Mutating a minibinder against a DUF3806 domain-containing protein

Target, a DUF3806 domain-containing protein from Propionibacteriaceae (possibly a single domain of it): MVEPGTSNQQIVELDDGQRDWLDQLLVTAAEQGIDTDVDRLAAFFEEYRSEWFAMPDAERPDPNPLITVCGAAMGRLLADELRLRWVVLHDDLGTDLALVDIDPQPMQATFFPLELVGRRWTDDEPDDLAPIFHTLAGQVREMRANPR

Starting binder, 71 residues: MSAKEQIERLFKRLNDDNKKVAKKVIEVFDEHPDDKEAKKEALREALKYAAENPKGKFILLFVLLLLMQLV

In silico complex, binder last:
Amino acid sequence: MVEPGTSNQQIVELDDGQRDWLDQLLVTAAEQGIDTDVDRLAAFFEEYRSEWFAMPDAERPDPNPLITVCGAAMGRLLADELRLRWVVLHDDLGTDLALVDIDPQPMQATFFPLELVGRRWTDDEPDDLAPIFHTLAGQVREMRANPR
Amino acid sequence: MSAKEQIERLFKRLNDDNKKVAKKVIEVFDEHPDDKEAKKEALREALKYAAENPKGKFILLFVLLLLMQLV
Repeated sequence: MVEPGTSNQQIVELDDGQRDWLDQLLVTAAEQGIDTDVDRLAAFFEEYRSEWFAMPDAERPDPNPLITVCGAAMGRLLADELRLRWVVLHDDLGTDLALVDIDPQPMQATFFPLELVGRRWTDDEPDDLAPIFHTLAGQVREMRANPR
Repeated sequence: MSAKEQIERLFKRLNDDNKKVAKKVIEVFDEHPDDKEAKKEALREALKYAAENPKGKFILLFVLLLLMQLV
């Protein structure tokens, strides 16, 4: 029996439909003013999250449209800060929108900003997105400065 | 809960000014059901309204639910 090794992870370019979908999210984030300043994104995210959790359970709308816009904004901020690009990443677990390095690096940075932000929506203790952004950016910079 | 039920519940929570904006979007959807670009344009106008108005939190959620149905 073949033992599982490393997942076969494949970076794929966005097709036209995926690009159009992502562009729509990014335009929405820009119109809400949340794609250029992580503190504004964090405040926006927490404001809507707080309102949503204040609603009775049975009245809460699907938060995923809002989470997805905030995830696209976080991704834009990370991409600008760290010089990353959007790709689709296929592996044994599924298919996800991801950010990877534009330039070749000894160790590739990989982020899943929609999942990153979505996990913060459901946490019992809300974490501020701004500290998370700065921690991730610092880790990538350290990794690039000390590749071995 | 269905997307239709969620949209109806959000509409009920909108204040009077926000209901006027939401009704304009609904009119475009009703009058131009097969015109995806007209629907997108109506949603974009509502999205800009939501960004300019601090009382626009539920109108934003309303617009996003409709926008995701077009994708």

The site is mostly helical and rich in acidic residues. Target Q24, T28, E31 and Q32 form one stretch, E47, Y48, E51, W52 and M55 another, and A58 through L66 a third that includes P61 and P65. The binder lays helix 4 across them, with K57 making salt bridges to target E47 and E51. Binder helix 3 meets the Q32 stretch, and helix 1 reaches target E59 and P61. All structures here are predicted, and all changes in binding are computed from them, not measured.

Every mutation is in the binder. Each mutant is built on and compared with the template, the best design so far.

The first mutant combines Q6N and A51R. Q6, in helix 1, lies against target P61 and D62 and hydrogen bonds to the D62 backbone, while A51, in helix 3, rests on target Q32. The modelled interaction gets weaker, and the binder cannot be placed reliably. Asparagine may be too short to reach the backbone, or arginine too bulky for alanine's place. Neither is kept.

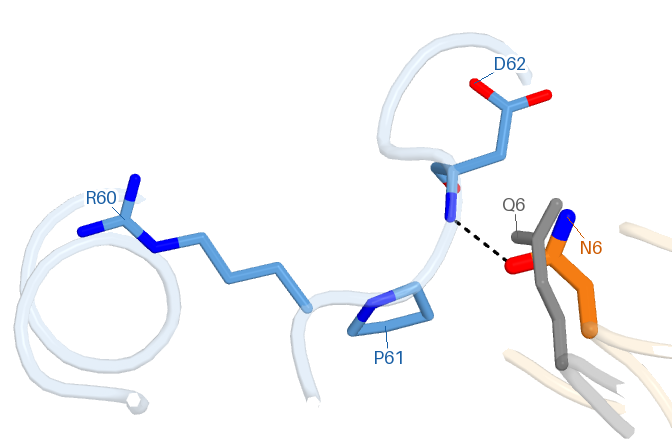
Q6N beside target R60, P61 and D62, with the old side chain in gray, the new one in orange and target residues in blue. Each close-up shows one of several predicted models, with close polar atoms joined by dashes; the text follows the consensus of the predictions, so the two can differ.

Next come Q6R, L60V and L67I. Q6 holds the same backbone hydrogen bond, and in helix 4, L60 sits among target Q32, F44 and Y48 while L67 meets target Q24. This mutant is predicted to bind worse and is set aside. Its placement is uncertain. Valine may underfill the space beside the aromatic rings, though either of the other mutations could be responsible.

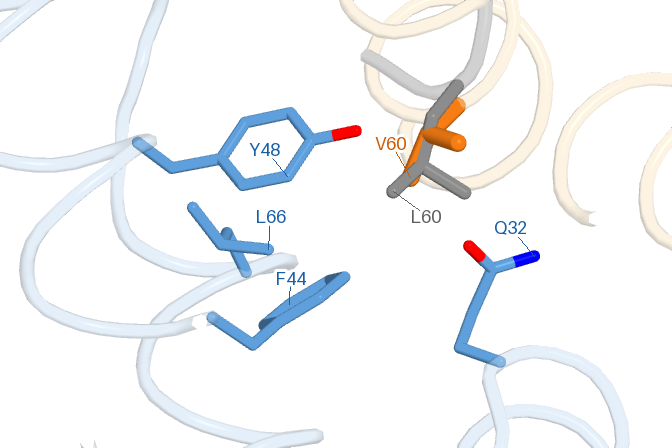
L60V among target Q32, F44, Y48 and L66.

F58Y is paired with L60V. F58, in helix 4, leans on target M55, and L60 again starts against target Q32, F44 and Y48. The result is a predicted loss, with no dependable pose, so the starting design remains the template. Sharing L60V with the previous mutant casts suspicion on valine, but it is not tested alone.

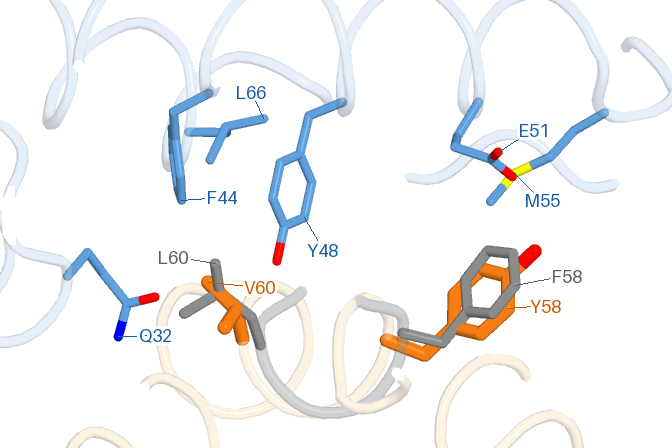
L60V and F58Y with target Q32, F44, Y48, E51 and M55.

R44S and F62M alter residues with little part in the interface. R44, in helix 3, grazes target V27 and E31, and F62, in helix 4, has no consistent partner. The modelled interaction gets stronger, and both mutations enter the template. S44 only brushes target E31, M62 makes no lasting contact, and binder M1 now meets target E59. These contacts do not explain the gain or show which mutation supplies it.

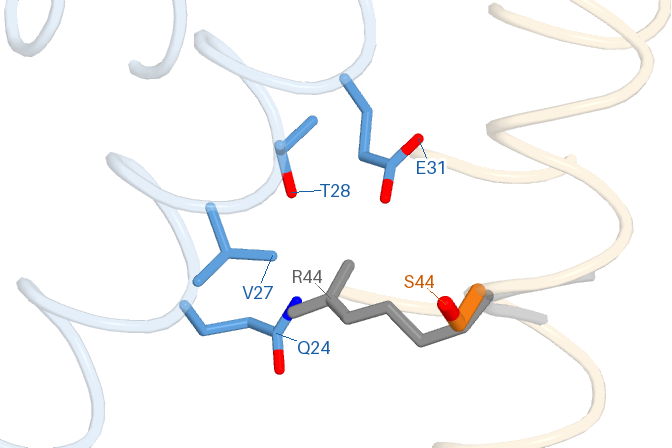
R44S near target Q24, V27, T28 and E31.

The next mutant carries A3V, M62K and M68R. Of the old residues, only M68 in helix 4 steadily touches the target, at P65. A large predicted loss follows, and the mutant is dropped. No reliable pose emerges, but placing charges on or near the nonpolar face of helix 4 is a plausible cause, since burying them means stripping away their water.

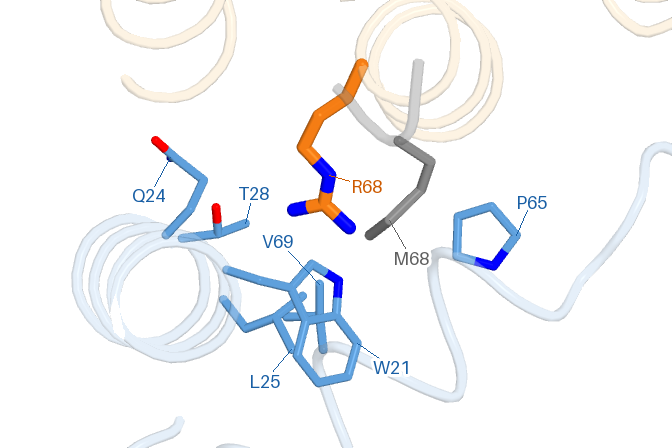
M68R, laid onto the template's pose, with target W21, Q24, L25, T28 and P65.

K48H, K57V and V71Y are made together. K48 skims target E31, K57 lies along target Y48 in this template, and the terminal V71 meets target W21. Predicted binding is about the same, and the template stays. H48 and Y71 find no regular partner, and V57 hardly reaches target Y48. The binder shifts, so that S44 hydrogen bonds to target E31 and F58 gains target Y48 and W52, while M1, Q6 and R13 lose packing. The gains and losses may cancel.

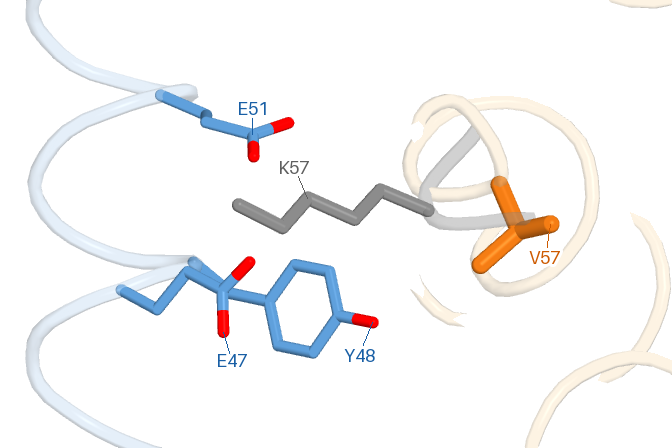
K57V beside target E47, Y48 and E51.

L66F enlarges a helix 4 residue that has no stable contact with the target. The modelled interaction is essentially unchanged, and the mutation is not kept. F66 also lacks a partner, while binder L67 picks up target T28 and binder M1 leaves target E59. In this pose the ring probably lies too far from the target to matter.

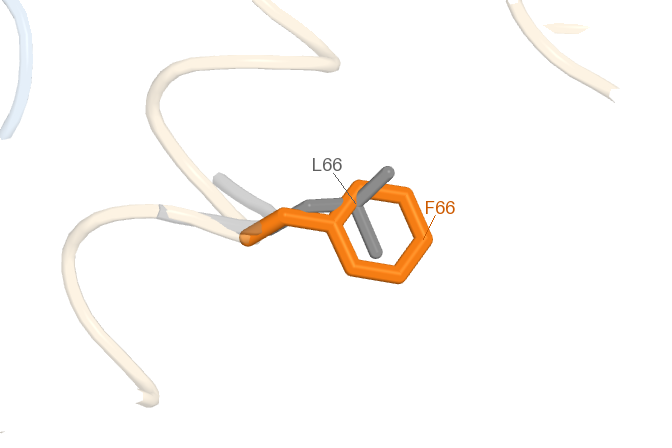
L66F, with no target residue near enough to draw.

K57R exchanges the lysine lying against target Y48 for another positive residue. The predicted gain is large, and this mutant becomes the template. R57 hydrogen bonds to target Y48, and the pose shifts. Binder S44 bonds to target E31 and F58 settles against target Y48 and W52, while M1, Q6 and L60 give up some packing. The K57V mutant makes the same new S44 and F58 contacts without a net gain, which points to arginine itself. Its broad guanidinium group can donate hydrogen bonds in several directions and likely suits a tyrosine flanked by glutamates.

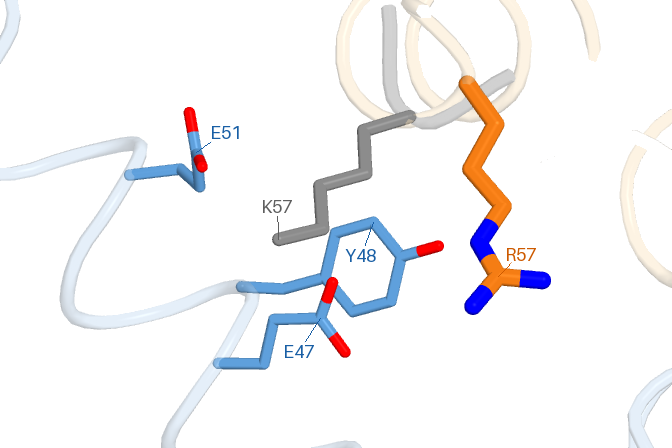
K57R beside target E47, Y48 and E51.

R13E, K48H and F58E follow. R13, in helix 1, forms a salt bridge with target E59, K48 rests on target E31, and F58 now nestles among target Y48, E51, W52 and M55. The mutant is predicted to bind far worse and is discarded. It adopts a different pose, with E58 against target M107 and neither E13 nor H48 engaged. The acidic site probably repels the added glutamates, and losing the ring may compound the cost.

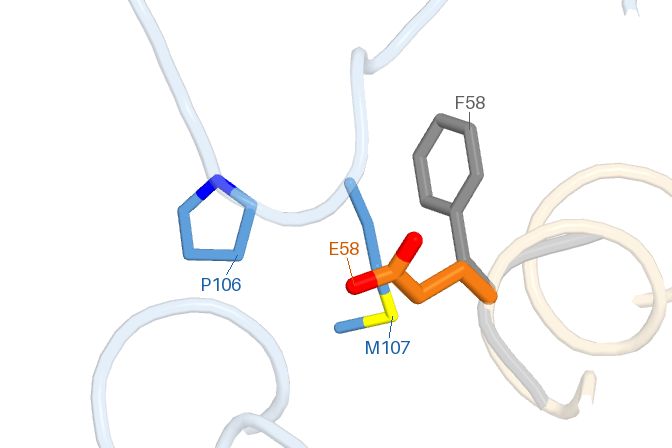
F58E near target P106 and M107, with the old binder laid onto the new pose.

I59L and Q69L both fall in helix 4, where I59 lightly touches target M55 and Q69 lies on target P65. The modelled interaction gets much weaker, leaving the template as it is. Neither leucine keeps a steady contact. Lost packing at target P65 may contribute, but such small contact changes do not account for the size of the effect.

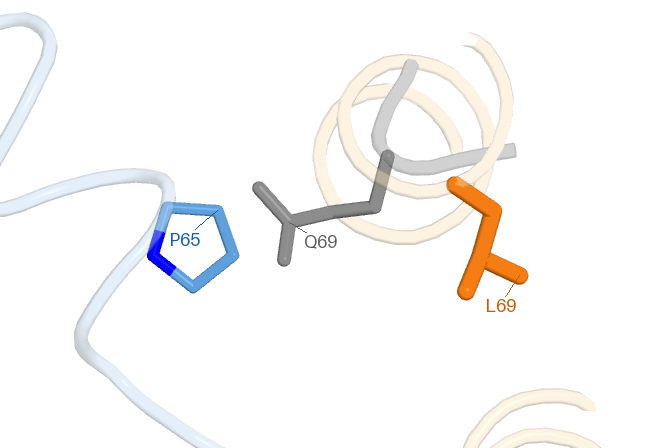
Q69L next to target P65.

Another mutant joins R57G, F58W and M62K. R57 bonds to target Y48, F58 occupies the patch around target W52, and M62 by now contacts target P61 and L66. There is a large predicted loss, with no trustworthy pose, and nothing is carried forward. Glycine removes the bonding side chain and can loosen a helix, tryptophan may crowd the patch, and lysine brings charge to a nonpolar spot. Their effects cannot be separated.

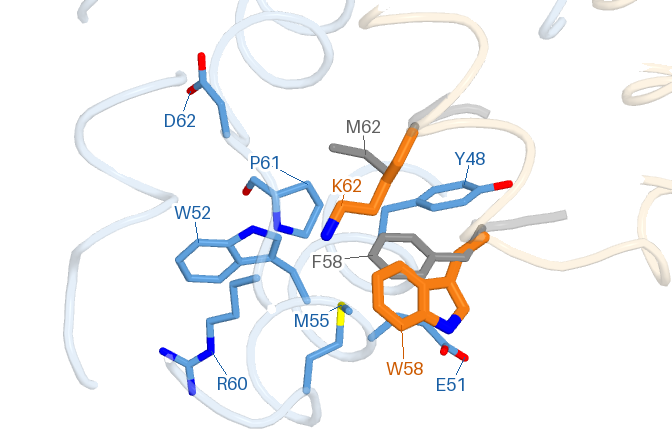
F58W and M62K, laid onto the template's pose, with target Y48, W52, M55 and P61.

R57H comes with L65V. R57 has its hydrogen bond to target Y48, and L65, in helix 4, covers target P65 and L66. Predicted binding is worse, so the template holds. V65 keeps both partners, whereas H57 only grazes target Y48, which bonds to the backbone of binder P54 instead. Histidine, shorter than arginine and mostly uncharged, seems the likelier cause, although valine's poorer fit to a helix could also matter.

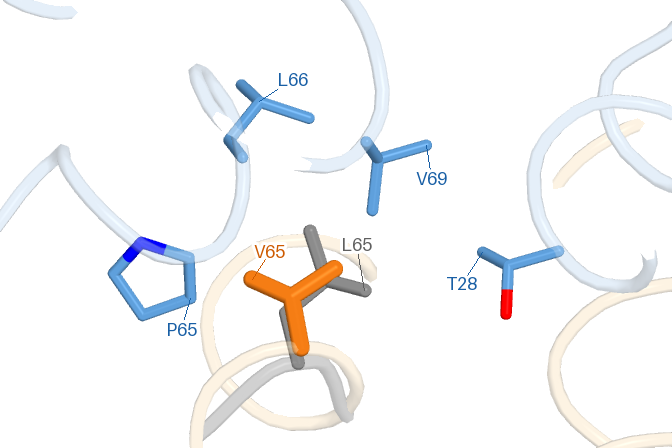
L65V with target T28, P65, L66 and V69.

L61T, L66F and M68L all lie along helix 4. L61 contacts target F44 and Y48, binder L66 just reaches target P65, and M68 rests on target Q24 and T28. The mutant is predicted to bind better and becomes the template. T61 both touches and hydrogen bonds to target Y48, F66 spreads over target P61, D62 and P65, and L68 retains target Q24. Binder R57 trades its hydrogen bond to target Y48 for packing, and I59 closes on target M55. Binder Q6 loses its backbone bond, and L47 leaves target T28. Aromatic rings pack well on proline, so the shift that came with K57R may have given the previously neutral L66F a surface to cover. The threonine hydroxyl may help too, and no single mutation can take the credit.

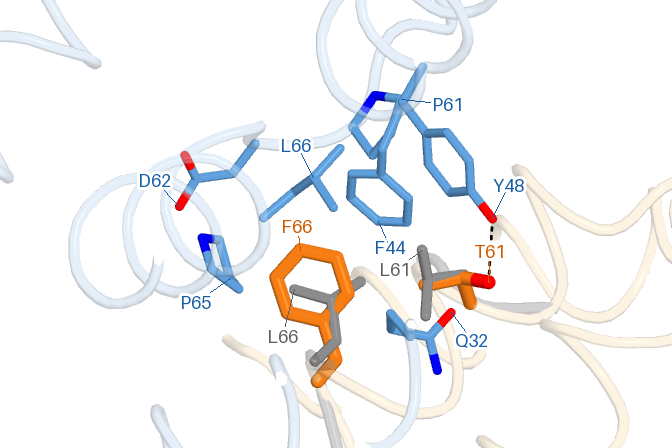
L61T and L66F with target F44, Y48, P61, D62 and P65.

F58K replaces the ring held among target Y48, E51, W52 and M55. The modelled interaction becomes far weaker, and phenylalanine stays. K58 lies along target E47, Y48 and E51, away from W52 and M55. Binder R57 loses a salt bridge to target E47, and R13 and A51 lose packing, though Q6, K40 and Q69 gain some. Even beside glutamates, positive charge appears to be a poor substitute for filling this hydrophobic patch.

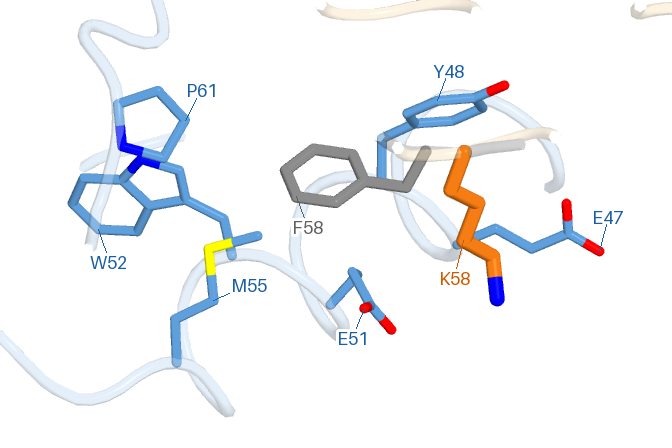
F58K among target E47, Y48, E51, W52 and M55.

F58S, L65I and F66T are tried together. F58 fills that same patch, L65 covers target P65 and L66, and F66 lies over target P61, D62 and P65. The predicted loss is large, and the template is unchanged. S58 hydrogen bonds to target E47 and touches Y48 and E51, but misses W52 and M55. I65 keeps its partners, T66 has none, and binder R57 and M62 lose some packing. The small polar residues probably leave bare the surfaces that the rings covered.

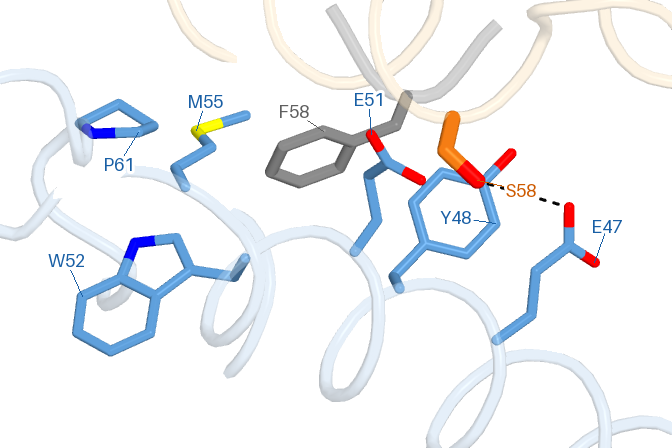
F58S among target E47, Y48, E51, W52 and M55.

S44V is combined with F58W. S44 hydrogen bonds to target E31, and F58 sits against target Y48, E51, W52 and M55. This mutant is predicted to bind much worse and is not adopted. Its pose is too uncertain to read contacts from. Valine cannot make serine's side-chain hydrogen bond, and tryptophan may be too large, although both mutants containing F58W carry other changes.

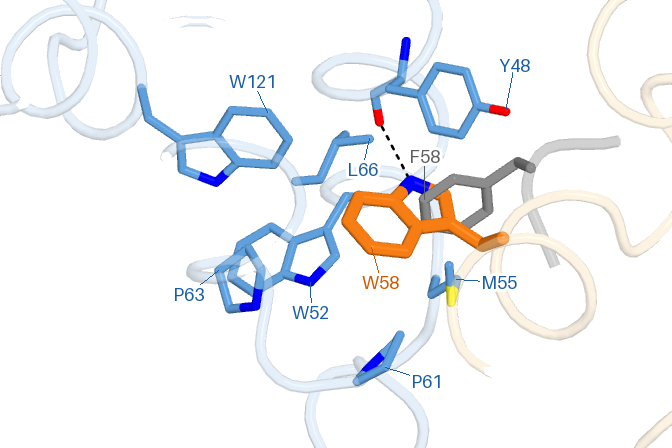
F58W with target Y48, W52, M55, P61 and L66.

The best design carries R44S, K57R, L61T, F62M, L66F and M68L. Its interface is modelled with confidence, and it is predicted to bind far better than the start.

Final binder: MSAKEQIERLFKRLNDDNKKVAKKVIEVFDEHPDDKEAKKEALSEALKYAAENPKGRFILTMVLLFLLQLV

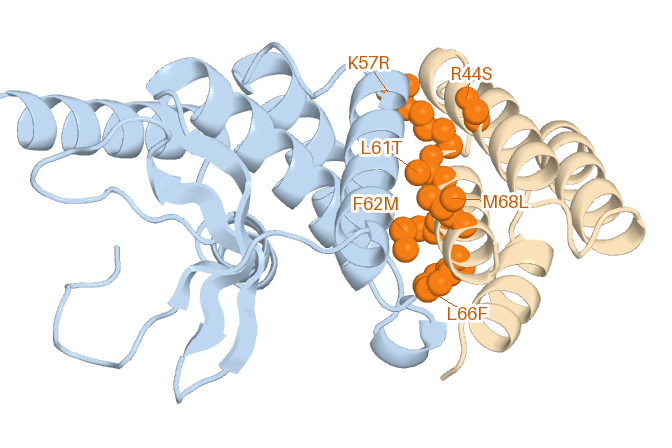
The final complex, with the target in pale blue, the binder in pale orange and the side chains that differ from the start as orange spheres.

Against this target, the predictions favor a binder whose helix 4 carries the interface. They prefer arginine at binder position 57, beside target E47 and Y48, and phenylalanine at 58, against target Y48, W52 and M55. These preferences have the firmest support, since each residue far outperforms lysine in a single-mutation comparison. Evidence from combined mutations favors threonine at 61 to bond with target Y48, and nonpolar M62, L65 and F66 to cover target P61, P65 and L66. Around this core, the favored design has S44 bonding to target E31, R13 pairing with target E59 and L68 resting on target Q24.

The predictions argue against glutamates facing this acidic site, charges at binder positions 62 and 68, and small or charged residues at 58. They also suggest caution with larger rings at 58, valine at 60, replacements for Q6, and changing I59 and Q69 to leucine, though these appear only in combinations. Overall, they favor positive charge where it can reach the target's glutamates, and well-fitted nonpolar side chains over its aromatic and proline patches.